Side-chain changes in a nanobody against a tetratricopeptide repeat protein

The target was a tetratricopeptide repeat protein from Pseudomonadota, or possibly one domain of it. Its site combined helices bearing several acidic residues with a loop near the C terminus.

Target sequence: MLWLALLASQAAPSSPCQYDRARLLALDQNAFDQDMTGGWRKLEEDGCEAEAADLVRDWRVAHNARDSILFWHEGQLRADLGQTEKAIALFRQSYKSVKQDHGMGWNFYVDGTIAFLRRDHAAFDAAKTKLAALPRPANFTFEGPDGKPVPVKWPLNMNVLEGLSRCWDKSYKIAYACATPLMRIKAPDPK

Starting nanobody (VHH): QWQLVESGGGLVQAGGSLRLSCTASGFTVSKYRMGWYRQTAGNEREWVALINIFGITFYADSVKGRFTISRDNAKNTVYLQMNSLKPEDTAVYYCTAPKSRGEVGVGWLYWGQGTPVTVSS

Predicted complex (target, then binder):
């Protein structure tokens, strides 16, 4: 019922999801969206998904930002809240042009996610098949925490679509968590 | 700061069992997707098992039916029960936690120091 109130211990019955709005809206995009311990992600981690979704929207508006990833993250929060039509509308705004996508299959992943929310097996299977057929770029690398390239499973986001398929009958929130790891990590050199 | 400490590795005969432990500090394991990876002599780390925040578990095909991931929230600890061990299970085993809510195998993972397991034939 009031998990955040319990975590705040003896806090008054004020909103358990209060945050410093001015500070968060002043963050640059990387600090706002990619800091795993800050930005909107801190609100989500604390169970404050509705506040996180509204904050992502407000950050986009305040910064006149049109980046696909921000529409995507707001859409995911709306989908987690069961706000399916709002989520689909936001996911549609996350589509990339061919130039922006760089052959990474983003639009197929978006199509598959929308098809899941619409419970459309045929559209989902089509999106998954198109993503699976995507050739791996020759220069594709992913940087590990030591700054060295690590291999990841190709294509990107297939692990998420596979999770949605495994948990087809679950809500988006649960089904998204059914994904398995994407990263296939080479060991660092022994010392 | 976040830390993961693996333990419970050792030398075991083929067909034997081991239970690995991963104790976390700096965060609550039940709020994150927790996993095990292993690294063999071939310099590849491969995913082994995953438990998500809803308690749903997933396994690599090579270990399904033999390995079980679980967690004890009171001890802030994740376990890997390894049964019917084979020589190809010989590896250093690493416990992992993701750095982000939305990262399901993409992005940076926190790692422990690893615990070695040797399965003799």

No experimental measurements were involved; all structures and binding effects were computational predictions. Residues are numbered sequentially along each chain, not by an antibody scheme. Each trial altered the best design so far, called the current lead, and was compared with it.

1. The first trial combined F54W/G107W. In CDR2, binder F54 rested against target K173, I174 and A177, while G107 in CDR3 had no steady contact. The variant was predicted to bind more weakly than the starting design, which remained the current lead. No reliable bound structure emerged. Tryptophan may have been too bulky at either position, but the two effects could not be separated.

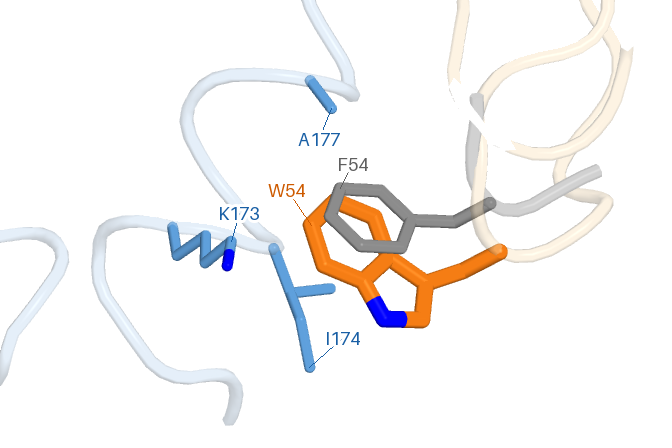
F54W beside target K173, I174 and A177, with the old side chain in gray, the new one in orange and target residues in blue. Here and below, any dashes link polar atoms that lie close in one sampled model; only those that persist from model to model count as bonds in the text.

2. L50V/F54T altered two CDR2 residues: L50, which grazed target A179, T180 and P181, and F54, which lay on target K173, I174 and A177. When the pair was introduced, predicted binding weakened, and neither change was kept. The complex could not be modelled with confidence. Both replacements were smaller, so a loss of nonpolar contact was a plausible cause.

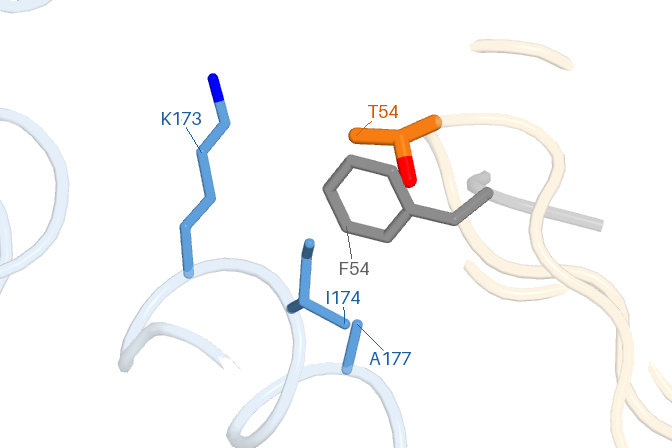
F54T beside target K173, I174 and A177.

3. F58Y added a hydroxyl to a CDR2 ring that packed against target R166, C178 and T180. For this variant, the computed strength of binding shrank, and the current lead stood. There was no dependable model of the new contacts, but the hydroxyl may have crowded the site or been buried without a hydrogen-bond partner.

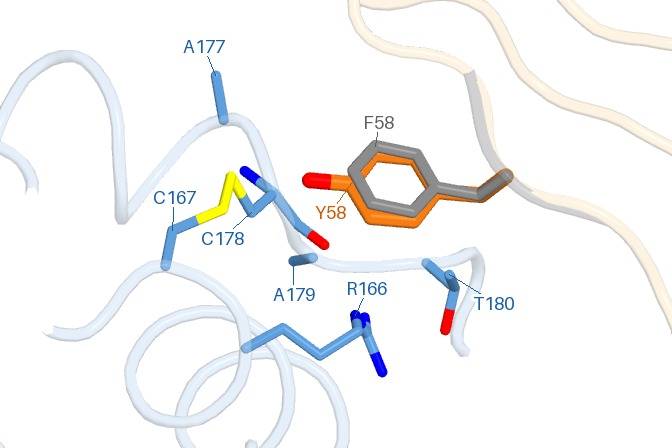
F58Y, laid onto the earlier design's pose, near target R166, C178 and T180.

4. G102F placed a ring on a CDR3 glycine whose backbone hydrogen-bonded to target Y176. Adding it was expected to make binding tighter, and the variant became the current lead. F102 kept the backbone bond and packed against target W40, E44, Q76, L77 and Y176, probably filling space that glycine had left empty. Elsewhere, binder R33 gained a hydrogen bond to the backbone of target A179, and binder R101 a salt bridge to target E49.

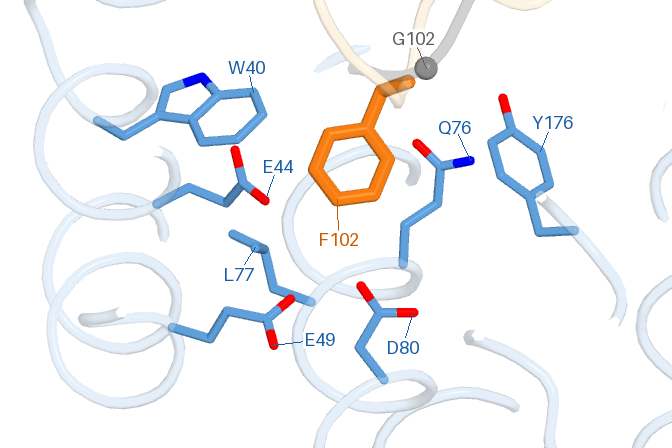
G102F among target W40, E44, Q76, L77 and Y176.

5. Y32F/F54L came next. Binder Y32 in CDR1 touched and hydrogen-bonded to target E45, and F54 still covered target K173, I174 and A177. The predicted result was a large decline in binding, so the pair was dropped. No trustworthy pose was obtained. Phenylalanine lacks the hydroxyl for that hydrogen bond and leucine lacks a flat aromatic face, and either loss could have mattered.

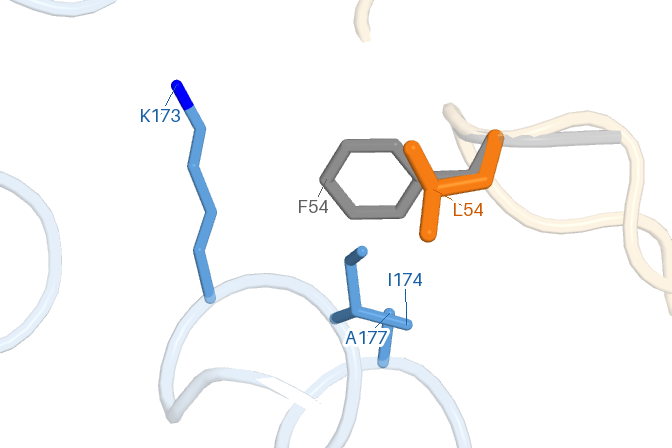
F54L, laid onto the earlier design's pose, beside target K173, I174 and A177.

6. F54Y/W108Y exchanged two aromatic residues of the binder: F54, on its K173, I174 and A177 patch, and W108 in CDR3, against target P145. With these changes, the modelled association deteriorated sharply, and the current lead was retained. The binder could not be placed reliably. Every replacement of F54 had accompanied a setback, suggesting a close fit for phenylalanine, although none was tested alone.

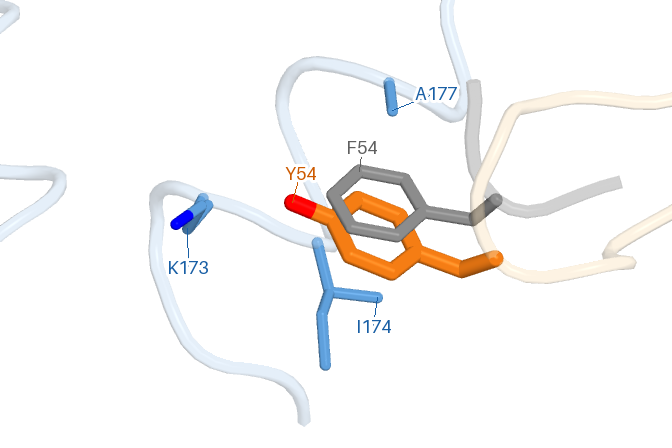
F54Y beside target K173, I174 and A177.

7. R101D/G105I changed two CDR3 residues. R101 formed salt bridges with target E44, E49 and D80, while G105 only brushed target N159 and L182. The variant was predicted to bind far more weakly than the current lead and was set aside. Its contacts were uncertain, but aspartate would probably have been repelled by the acidic cluster that arginine had complemented. Isoleucine might also have strained the loop.

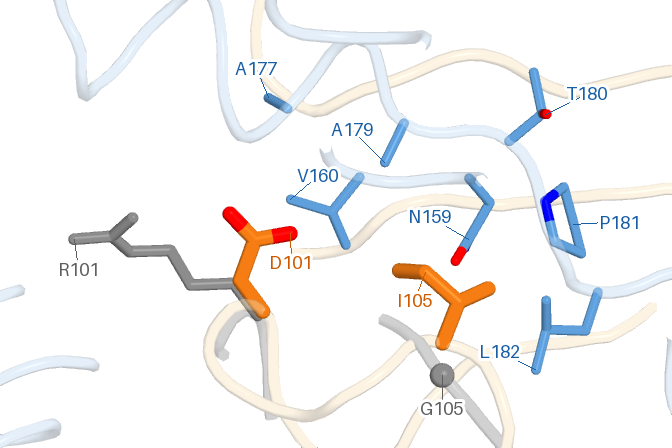
R101D/G105I, with target N159, V160 and A179 through L182.

8. In F58I/S100G, the old F58 lay against target R166, C178 and T180, and S100 in CDR3 made glancing contact with target M36 and R41. When both changes were introduced, predicted binding improved, and both were carried forward. I58 kept the contacts with R166 and C178, binder I56 also reached C178, and G100 had no steady partner. A compact, nonpolar side chain may have suited position 58, consistent with the tyrosine result, but glycine's flexibility could also have contributed.

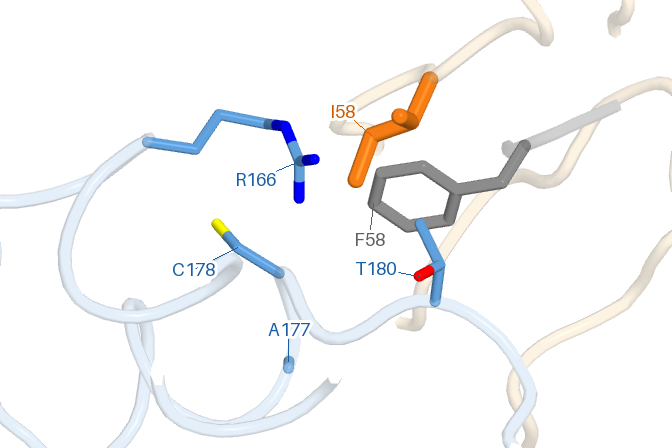
F58I near target R166, A177, C178 and T180.

9. N52G/G107K involved CDR2 residue N52, which touched target A177 and hydrogen-bonded to its backbone, and binder G107, which skimmed target M183. The computed strength of binding fell steeply, and the pair was discarded. No convincing bound structure was found. Removing the asparagine side chain probably cost an anchor, although lysine at 107 may have been hard to accommodate too.

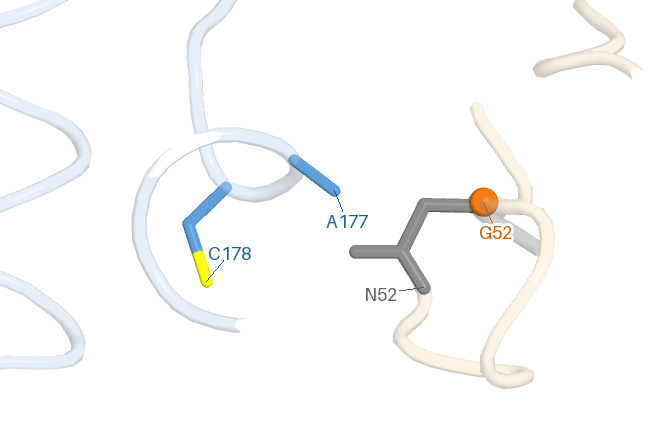
N52G beside target A177 and C178.

10. R33Y/V104Y introduced two tyrosines. R33 in CDR1 lightly touched target A179, T180 and P181; V104 in CDR3 packed against target Y176 and A179 and made a backbone hydrogen bond to target N159. Adding the pair was expected to make little difference to binding, so the current lead stayed. In a shifted pose, Y33 met target P181 and Y104 met target W106, F142 and L156. These gains may have been offset as binder Y37 and W47 left P181 and binder R101 lost its bridge to target E49.

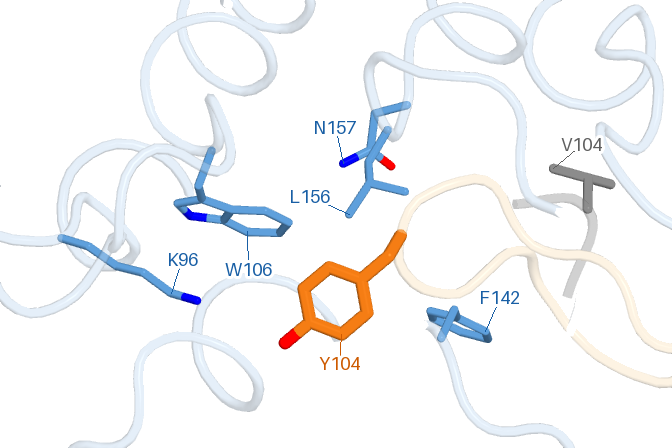
V104Y near target W106, F142 and L156, with the old binder laid onto the new pose.

11. P98N/F102I lay within CDR3. P98 had no steady target contact, whereas F102 packed against target W40, E44, Q76, L77, D80 and Y176. The prediction was an improvement in binding, making this the current lead. The pose shifted, and I102 kept the backbone bond to Y176 while resting on target Y176 and A179. Binder R101 gained packing against Q76 and Y176 but lost its bridge to target E49, and N98 found no steady partner. The contacts did not readily explain the gain; replacing proline may have let the loop settle differently.

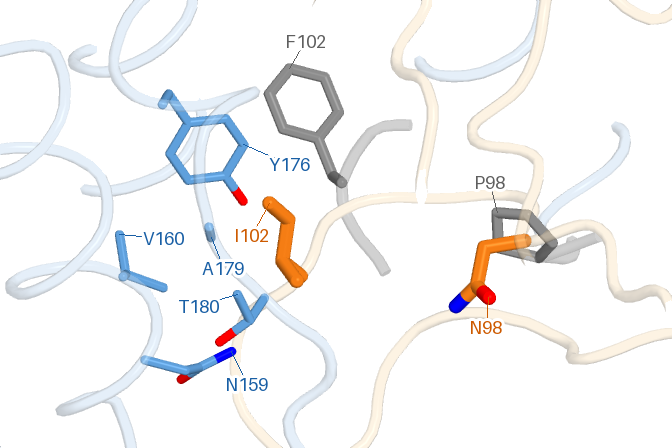
P98N/F102I, with target N159, Y176 and A179 and the old binder laid onto the new pose.

12. G100R/R101W changed adjacent CDR3 residues. G100 scarcely reached target M36, while R101 bridged to target E44 and D80 and lay against Q76 and Y176. With this pair, the modelled association improved, and both changes were kept. R100 formed salt bridges with target E44, E49 and D80, despite the nearby positive charge of target K173. W101 packed against target M36, W40, E44, Q76, L77 and Y176 and hydrogen-bonded to E44. The likely advantage was a division of labour: arginine served the acidic cluster from a new position, while tryptophan covered much of the surface once occupied by F102.

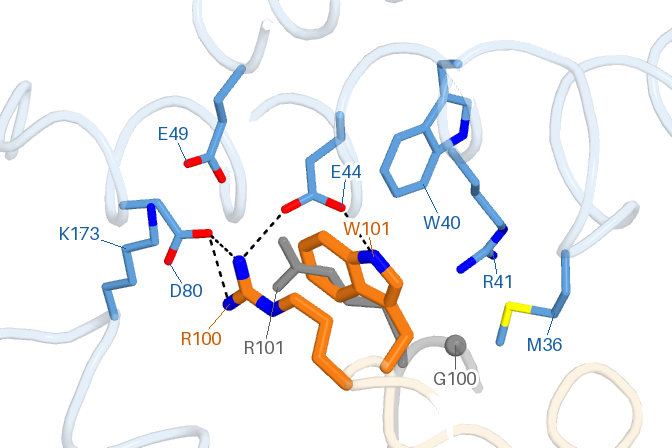
G100R/R101W among target M36, W40, E44, E49, D80 and K173.

13. R33G/W108Y followed. Binder R33 now hydrogen-bonded to the backbone of target A177 and A179, and W108 no longer had a steady target contact. The variant was predicted to bind much more weakly than the current lead and was not kept. The pose shifted, neither new residue held a contact, and binder R100 and W101 lost target E49 and W40, respectively. Loss of the R33 bonds was a plausible cause, but W108Y, also present in trial 6, may have disturbed the loop.

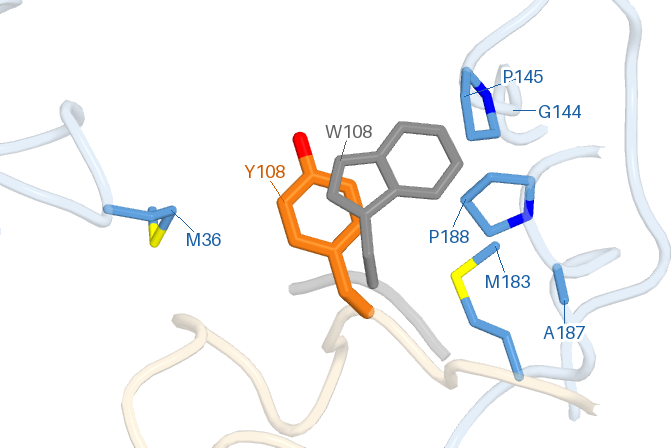
W108Y, with target M36, G144, P145 and M183.

14. R33F/L109D again replaced the arginine bonded to target A177 and A179, along with CDR3 residue L109, which grazed target I185. When these changes were introduced, predicted binding weakened greatly, and the current lead stood. F33 rested on A177, D109 had no steady contact, and in the shifted pose binder R100 traded target E49 and D80 for E45. A phenyl ring could not supply arginine's hydrogen bonds, though the new charge at 109 may have shared the blame. Tyrosine at 33 had perhaps been tolerated in trial 10 because R33 then made only light contact.

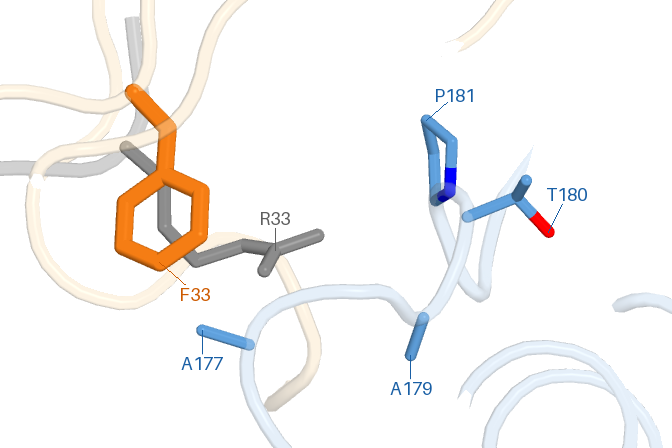
R33F near target A177, A179, T180 and P181.

15. R100G/I102F restored two earlier CDR3 residues. R100 bridged to target E44, E49 and D80, and I102 held target Y176 through packing and a backbone hydrogen bond. The computed strength of binding shrank greatly, and the pair was rejected. G100 made no steady contact, F102 only brushed Y176, and binder W101 lost its packing there. Neither 100 nor 101 now offered a positive charge to the acidic cluster, and W101 probably occupied the space that had once suited F102.

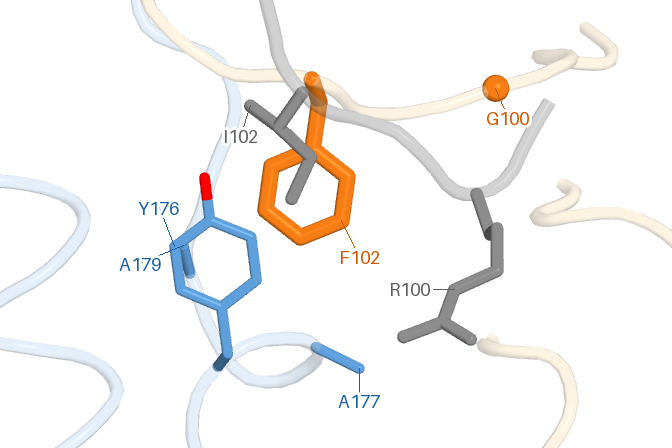
R100G/I102F, with target Y176, A177 and A179 and the old binder laid onto the new pose.

The best design overall came from trial 12 and differed from the start by F58I/P98N/S100R/R101W/G102I. It was predicted to bind far better than the start, and its interface was modelled with confidence.

Final nanobody: QWQLVESGGGLVQAGGSLRLSCTASGFTVSKYRMGWYRQTAGNEREWVALINIFGITIYADSVKGRFTISRDNAKNTVYLQMNSLKPEDTAVYYCTANKRWIEVGVGWLYWGQGTPVTVSS

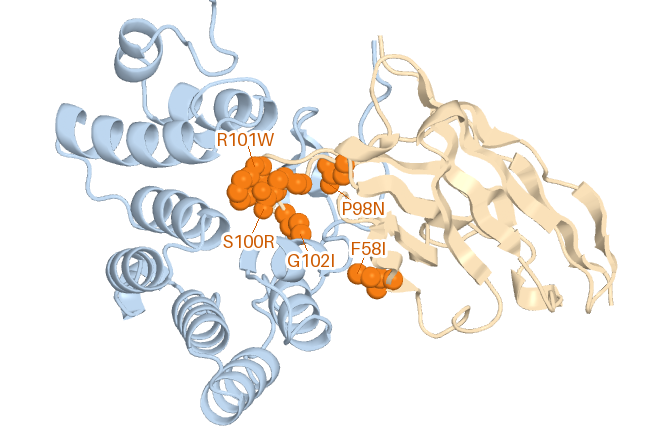
The whole final complex, with the target in pale blue, the binder in pale orange and side chains that differ from the start as orange spheres.

The predictions favored a CDR3 with arginine at 100 facing target E44, E49 and D80, and a large aromatic residue at 101 against target W40, L77 and Y176. Beside that tryptophan, isoleucine at 102 maintained packing and a backbone bond to Y176. In CDR2, they favored phenylalanine at 54 against target K173, I174 and A177, and a nonpolar residue such as isoleucine at 58 against target R166 and C178. Binder R33 and N52 supplied hydrogen bonds to the target backbone around A177, Y32 bonded to target E45, and framework W47 and W111 covered target T180, P181 and I185.

The predictions disfavored tyrosine at 58. With less certainty, because the changes came in pairs, they also argued against replacing F54, removing the hydrogen-bonding groups at 32, 33 or 52, or leaving the target's acidic cluster without a positive partner.